Biochemist: The target is a carrier domain-containing protein, and the binder is an 86-residue minibinder.

Target sequence: MTSDTTGVATVEEQGRSAPAADSATVLADLTRMLRSTLEEYGLEDAEITLGTTFHDDLEMESIDLVALSGTMREHYGDRVNFAAFIADLELDEIIALTVGELVDYIVASLRATES

Starting design: SSYPSLAEYKAMFEEIKAQLRKFLKNMPTEEEAERLIRKAAELLKEVKAKAKAEGDEDARGLAFMIFAVIFALEEVLYKVKKANNQ

Predicted starting complex, target first:
């Protein structure tokens, strides 16, 4: 363990294993992935918080959908089933979807695989 | 007008979403998944063009709904391809 200042005696200074199952960590990771695959100047104008909506605040009708889905799949693997999440939403729930709702789903999914 | 009505587009979207639900219960072939994704992508393109041309916020909302379903379908396709490459 050497890439960044590691004392073997520490609990590894934390955070270098699988994605952590807490809202703050999931939000940070999701924010990074969104910015890497979306029109970045739009993300600079919209602070991404748990209350941010994908439709109204982020305007996520992007043609970069394949890249985003690939990045999220690489990060979360089979621990998170995004297709099931979307399929179970009613139309009015999809249009009003917030970052926080996705974060909650991811956290719940990650905890299910930790327990 | 030069575009189908919003109601016609919504009906097409509902059919696509219903097919997504079926794919989650019974894994499709690669061709079936790819065909539905192309259909949804064509619908998304048309709905976005309508929203822009007419300033139609309801069409913009529908575009986002279609975008979300395509995201889910891409995950289904990935799983189908993974299963076929075992």
């Amino acid at each position: 363990m050497t890439s960044d200042t590691t004392g073997v005696a520490t609990v590894e200074e934390q955070g270098r294993s699988a994605p952590a199952a807490d809202s703050a960590t999931v939000l940070a990771d999701l924010t990074r992935m969104l910015r890497s695959t979306l029109e970045e100047y739009g993300l600079e104008d919209a602070e991404i918080t748990l209350g941010t909506t994908f439709h109204d605040d982020l305007e996520m009708e992007s043609i970069d959908l394949v890249a985003l889905s690939g990045t999220m799949r690489e990060h979360y693997g089979d621990r998170v089933n995004f297709a099931a999440f979307i399929a179970d939403l009613e139309l009015d729930e999809i249009i009003a979807l917030t970052v926080g709702e996705l974060v909650d789903y991811i956290v719940a999914s990650l905890r299910a695989t930790e327990s | 007008s030069s575009y189908p009505s919003l109601a016609e587009y919504k009906a097409m979207f509902e059919e696509i979403k219903a097919q997504l639900r079926k794919f989650l219960k019974n894994m499709p072939t690669e061709e079936e998944a790819e065909r539905l994704i192309r259909k949804a992508a064509e619908l998304l393109k048309e709905v976005k063009a309508k929203a822009k041309a007419e300033g139609d916020e309801d069409a913009r909302g529908l575009a986002f709904m279609i975008f979300a379903v395509i995201f889910a379908l891409e995950e289904v396709l990935y799983k189908v391809k993974k299963a076929n490459n075992q």

How does this design sit on the target?

Structural biologist: All structures and changes in binding here come from computer prediction, not from bench measurements. The binder's third helix supplies most of the interface, laying F64, M65, F67 and F71 against a largely hydrophobic surface that includes target F54, L65, F82, I94 and I95. Helix 1 covers target A83, A87 and L91, while K48 on helix 2 reaches the backbone of target E61. Each step mutates the parent sequence, meaning the best binder so far, and is judged against it.

Biochemist: What does F71A do, in helix 3?

Structural biologist: It is predicted to stabilize the complex. The phenylalanine lies against target L65, L68, S69, M72 and F82, whereas alanine meets L65, V66 and F82. Binder F64 loses target E61, but binder E74 now reaches target V66 and binder E75 hydrogen-bonds to target S69. Removing the ring may let the helix settle closer. F71A joins the parent sequence.

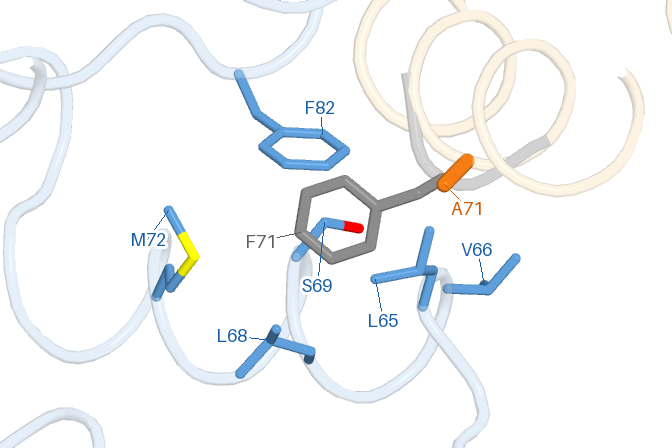
F71A near target L65, V66 and F82, with the old side chain gray, the new one orange and target residues blue. These views use one predicted model apiece and draw its polar contacts as dashes; a bond that most other predictions lack is treated as absent in the text.

Biochemist: And L20I, in helix 1?

Structural biologist: Computed binding stays about level. Leucine rests on target A87, while its isomer only grazes A83 and A87. Some other contacts drop out, including binder K17's hydrogen bond to the target A87 backbone, at no evident cost. The parent sequence keeps leucine.

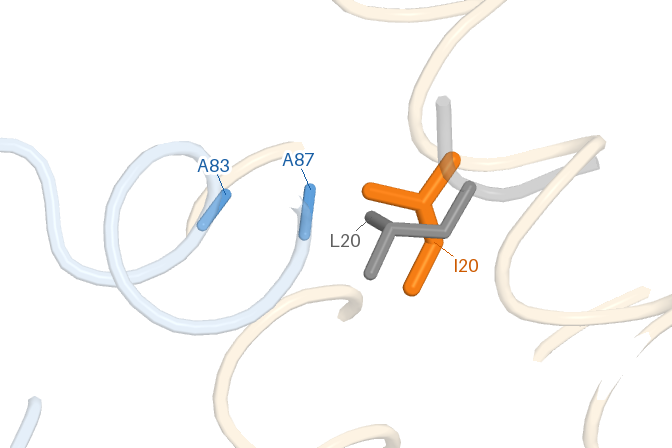
L20I beside target A83 and A87.

Biochemist: What about F67E, which puts an acid in helix 3?

Structural biologist: That is expected to enhance affinity greatly. In the parent sequence, the ring only skims target L65. Glutamate fits against target E61 and S62, hydrogen-bonding to both the backbone and side chain of S62, and binder K48 gains a salt bridge to target E61. These polar interactions probably outweigh the repulsion from E61, which the lysine may also soften. F67E is carried forward.

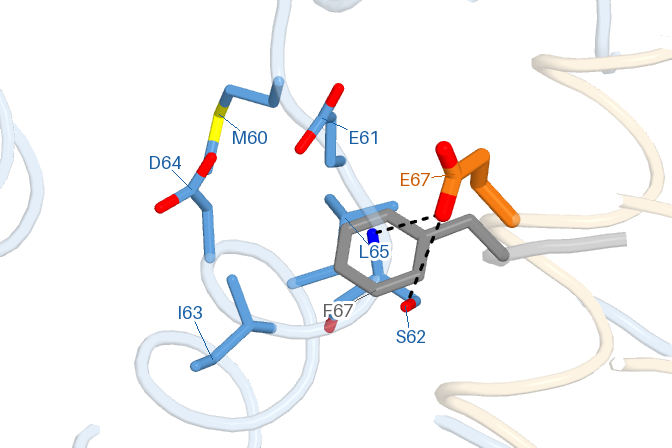
F67E with target E61, S62 and L65.

Biochemist: How does E75W fare, further along that helix?

Structural biologist: Computed binding goes down sharply. Glutamate hydrogen-bonds to target S69 and forms a salt bridge with target R73. Tryptophan leans on target R73, N81 and A83 but replaces neither bond. The binder's K48 salt bridge and E67's bond to the target S62 side chain also vanish, suggesting that the bulky ring shifts the binder. E75 stays.

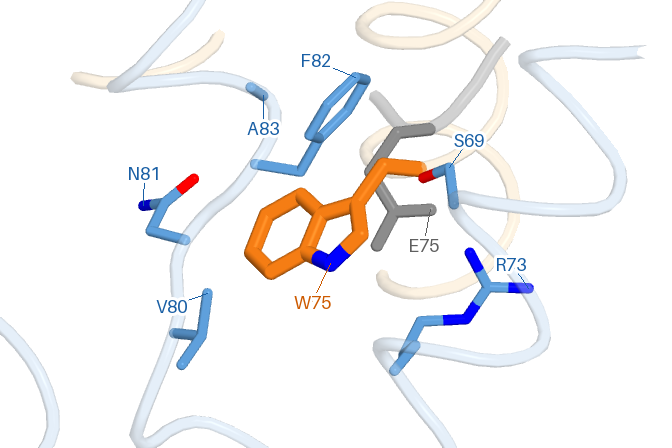
E75W among target S69, R73, N81 and A83.

Biochemist: Back in helix 1, what happens with K17M?

Structural biologist: The mutation is predicted to be helpful. Lysine hydrogen-bonds to the backbone of target A87 and L89 and touches I94, and methionine keeps just the I94 contact. Binder A71 firms up its contact with target F82, while binder L24 and A68 ease away from target A84 and I86, respectively. An uncharged side chain may be easier to bury beside isoleucine, though the contacts alone don't explain the gain. K17M enters the parent sequence.

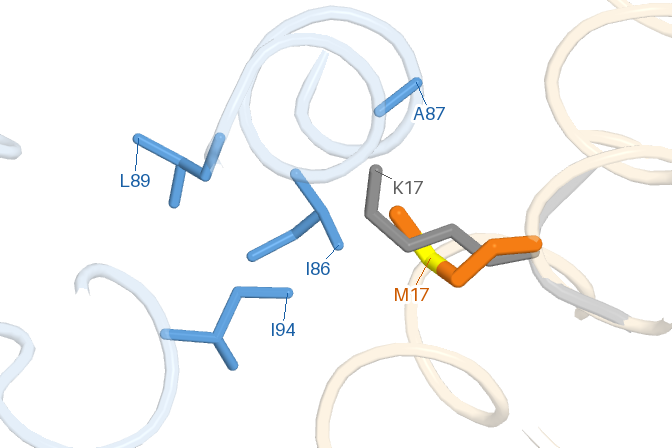
K17M next to target A87, L89 and I94.

Biochemist: What does A71Y give?

Structural biologist: It is predicted to destabilize the complex severely. Tyrosine meets the same target residues as alanine, L65, V66 and F82, yet binder K48 loses its salt bridge, and binder I70 and E74 let go of target S62 and V66. The ring likely props the helix away from the surface. Alanine is retained.

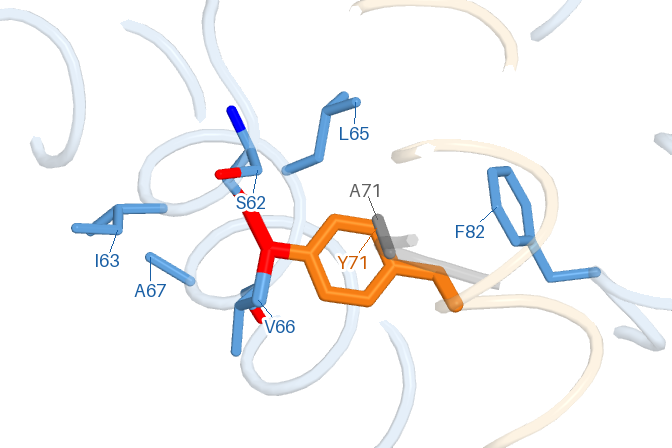
A71Y against target L65, V66 and F82.

Biochemist: And G61M, early in helix 3?

Structural biologist: This step is expected to reduce affinity. Glycine lies just within reach of target H55 and I95, and methionine makes fuller contact with I95. Nothing else changes appreciably, so the contacts leave the decline unexplained. The parent sequence keeps glycine.

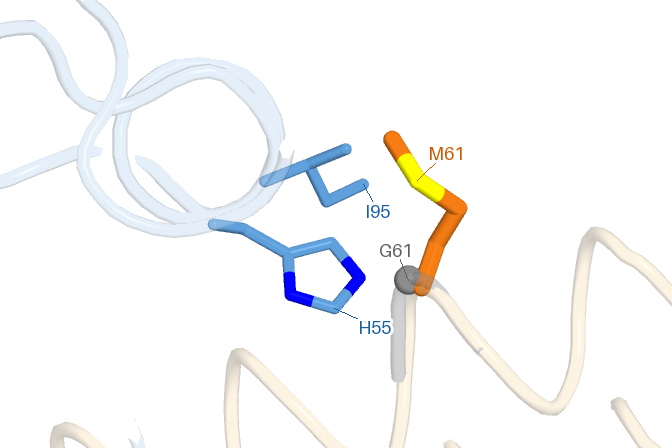
G61M near target H55 and I95.

Biochemist: What comes of K48T, in helix 2?

Structural biologist: Computed binding goes down. Lysine pairs with target E61, whereas the short, neutral threonine finds no lasting partner. Binder E67 also loses its bond to the target S62 side chain. Gains elsewhere, including a salt bridge from binder K82 to target D78, don't compensate. A positive charge here probably helps binder E67 sit beside target E61, and K48 remains.

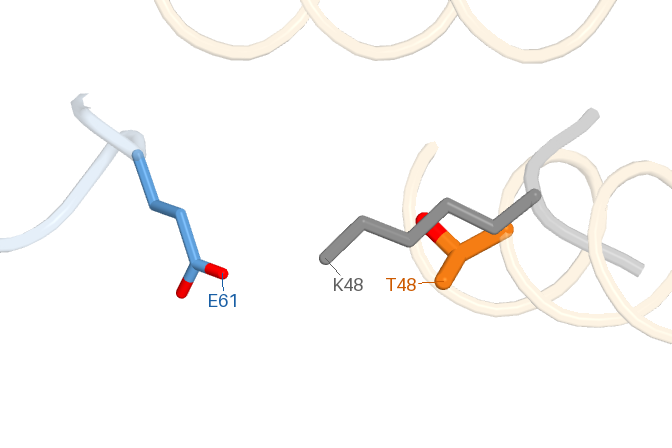
K48T with target E61.

Biochemist: How about A71N?

Structural biologist: It is predicted to be very harmful. Asparagine keeps alanine's contacts and adds hydrogen bonds to target S69 and the V66 backbone. Despite these and other gains, binder K48, I70 and E74 lose their partners, just as with tyrosine. Even a modest increase in size seems to unseat the helix, and burying an amide may add to the cost. Alanine stays.

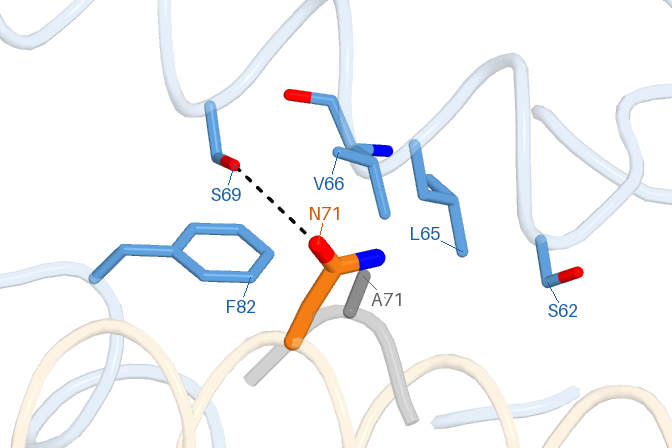
A71N among target L65, V66, S69 and F82.

Biochemist: Next door, what does A72L do?

Structural biologist: A large reduction in affinity is expected. Alanine nestles against target A83 and I86. With leucine, the binder cannot be placed reliably, so there are no new contacts to interpret. The site may simply lack room, and the mutation is dropped.

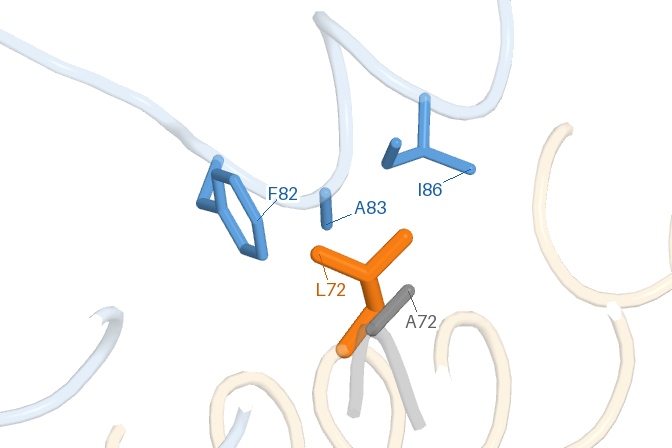
A72L beside target F82, A83 and I86.

Biochemist: What about the charge reversal K79E, late in helix 3?

Structural biologist: It is predicted to be harmless, with no real gain. Lysine sits near the positive charge of target R73, while glutamate merely brushes target N81. No salt bridge to R73 forms, so the position may be too peripheral to matter. The parent sequence is unchanged.

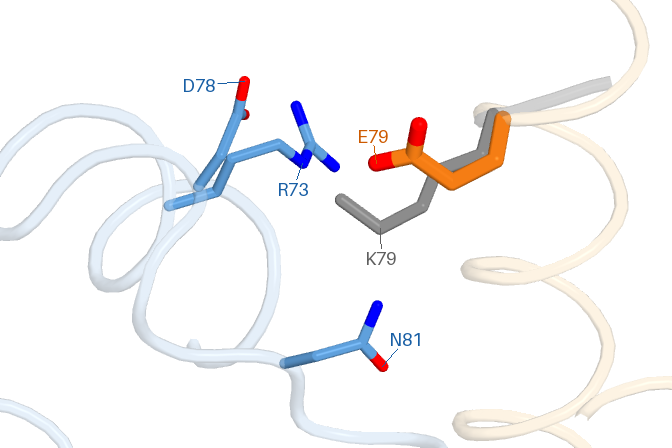
K79E near target R73, D78 and N81.

Biochemist: And A72Y?

Structural biologist: Computed binding goes down steeply. Alanine's fit against target A83 and I86 gives way to an arrangement too uncertain to describe. Aliphatic and aromatic replacements fare alike here, which points to size as the likely problem. A72 is kept.

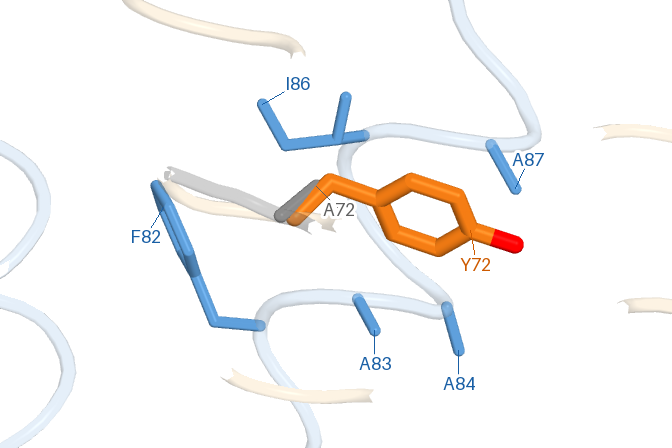
A72Y with target A83, I86 and A87.

Biochemist: What is the effect of R60K, near the start of helix 3?

Structural biologist: Affinity is expected to stay much the same. In the parent sequence, arginine forms a salt bridge with target D56, while lysine makes only glancing contact with target H55. That bridge apparently contributes little, perhaps because water competes for it. Arginine remains.

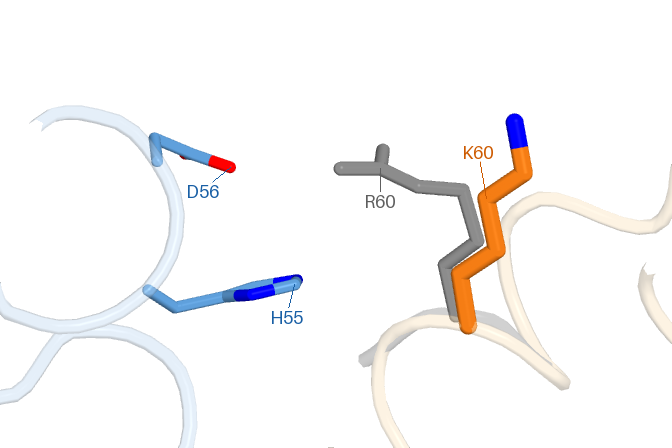
R60K next to target H55 and D56.

Biochemist: How does F13M, in helix 1, compare?

Structural biologist: It is predicted to be neutral. Phenylalanine presses against target L91, which the new methionine hardly reaches. Binder M17 picks up that contact and binder K10 pairs with target D92, although binder E14 comes near the similarly charged target E90. These shifts may cancel out. The parent sequence keeps F13.

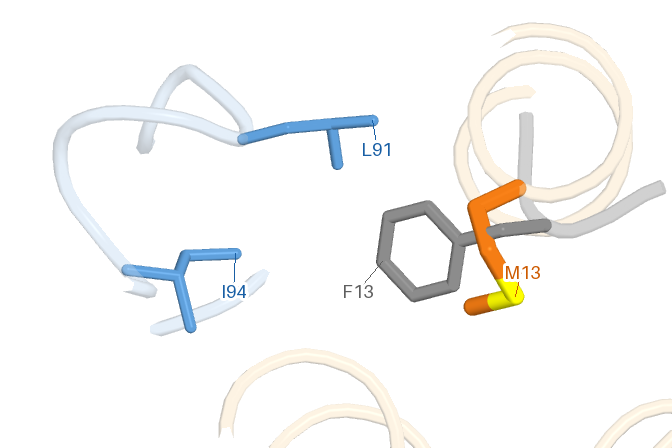
F13M beside target L91 and I94.

Biochemist: What about A68L, in the middle of helix 3?

Structural biologist: That is predicted to destabilize the complex. Alanine lightly contacts target L65, F82, I86 and I94. Leucine engages target L65, I86 and L97, but binder F64 loses its hold on target L65 and I94. The larger side chain seems to gain its contacts at its neighbor's expense, and it is not adopted.

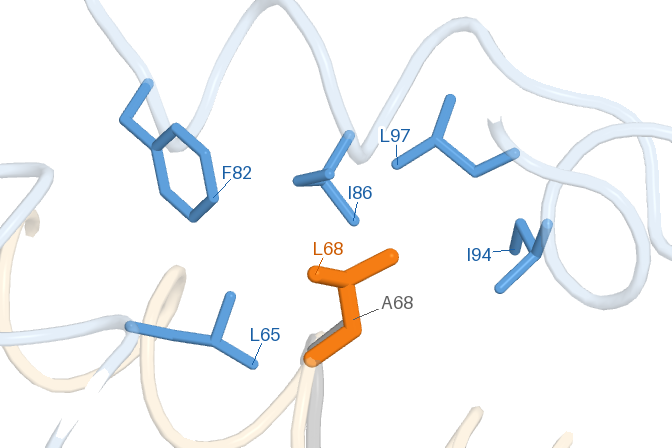
A68L among target L65, I86, I94 and L97.

Biochemist: And E75P?

Structural biologist: It is expected to reduce affinity strongly. Proline only skirts target S69, R73 and A83, giving up glutamate's hydrogen bond and salt bridge. Some contacts appear elsewhere, but binder I70 and A71 part from target S62 and F82. As with tryptophan, the missing polar bonds are a likely cause, and proline may also distort the helix. E75 stays.

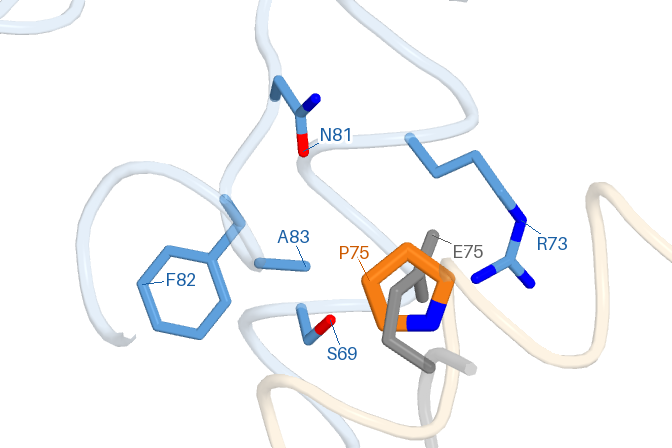
E75P near target S69, R73 and A83.

Biochemist: Which design comes out best overall?

Structural biologist: The one carrying K17M, F67E and F71A. Its computed binding is far above that of the start, and its interface is predicted with confidence.

Final design: SSYPSLAEYKAMFEEIMAQLRKFLKNMPTEEEAERLIRKAAELLKEVKAKAKAEGDEDARGLAFMIEAVIAALEEVLYKVKKANNQ

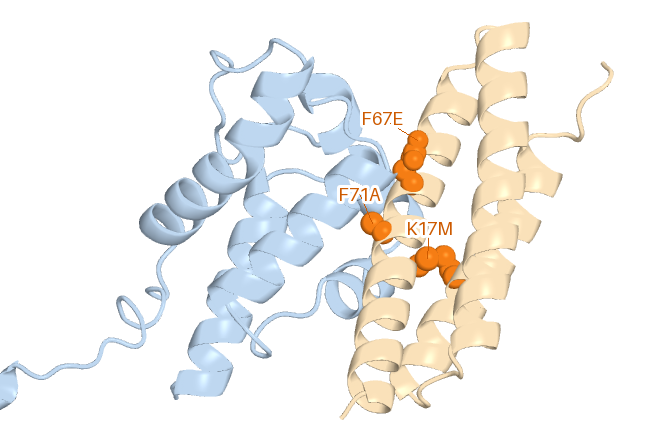
The final complex, with the target pale blue, the binder pale orange and the side chains changed by K17M, F67E and F71A as orange spheres.

Biochemist: So what does this target want from a binder?

Structural biologist: The predictions favor a closely seated helix with a hydrophobic face and specific polar anchors. Alanine suits binder positions 68, 71 and 72, opposite target L65, V66, F82, A83 and I86. Larger nonpolar side chains belong around target L91, I94 and I95, where binder position 17 does better with methionine than lysine. Binder F64 and M65 also cover that patch, though no mutation tests them.

For the anchors, the predictions favor glutamate at binder position 67 for target S62, lysine at 48 for target E61, and glutamate at 75 for target S69 and R73. Binder positions 13, 20, 60 and 79 tolerate the replacements tried.

They argue against enlarging binder positions 61 and 68, and especially 71 and 72, and against removing the charged side chains at 48 or 75. On this surface, a side chain's added contacts seem worth little if they cost its neighbors theirs.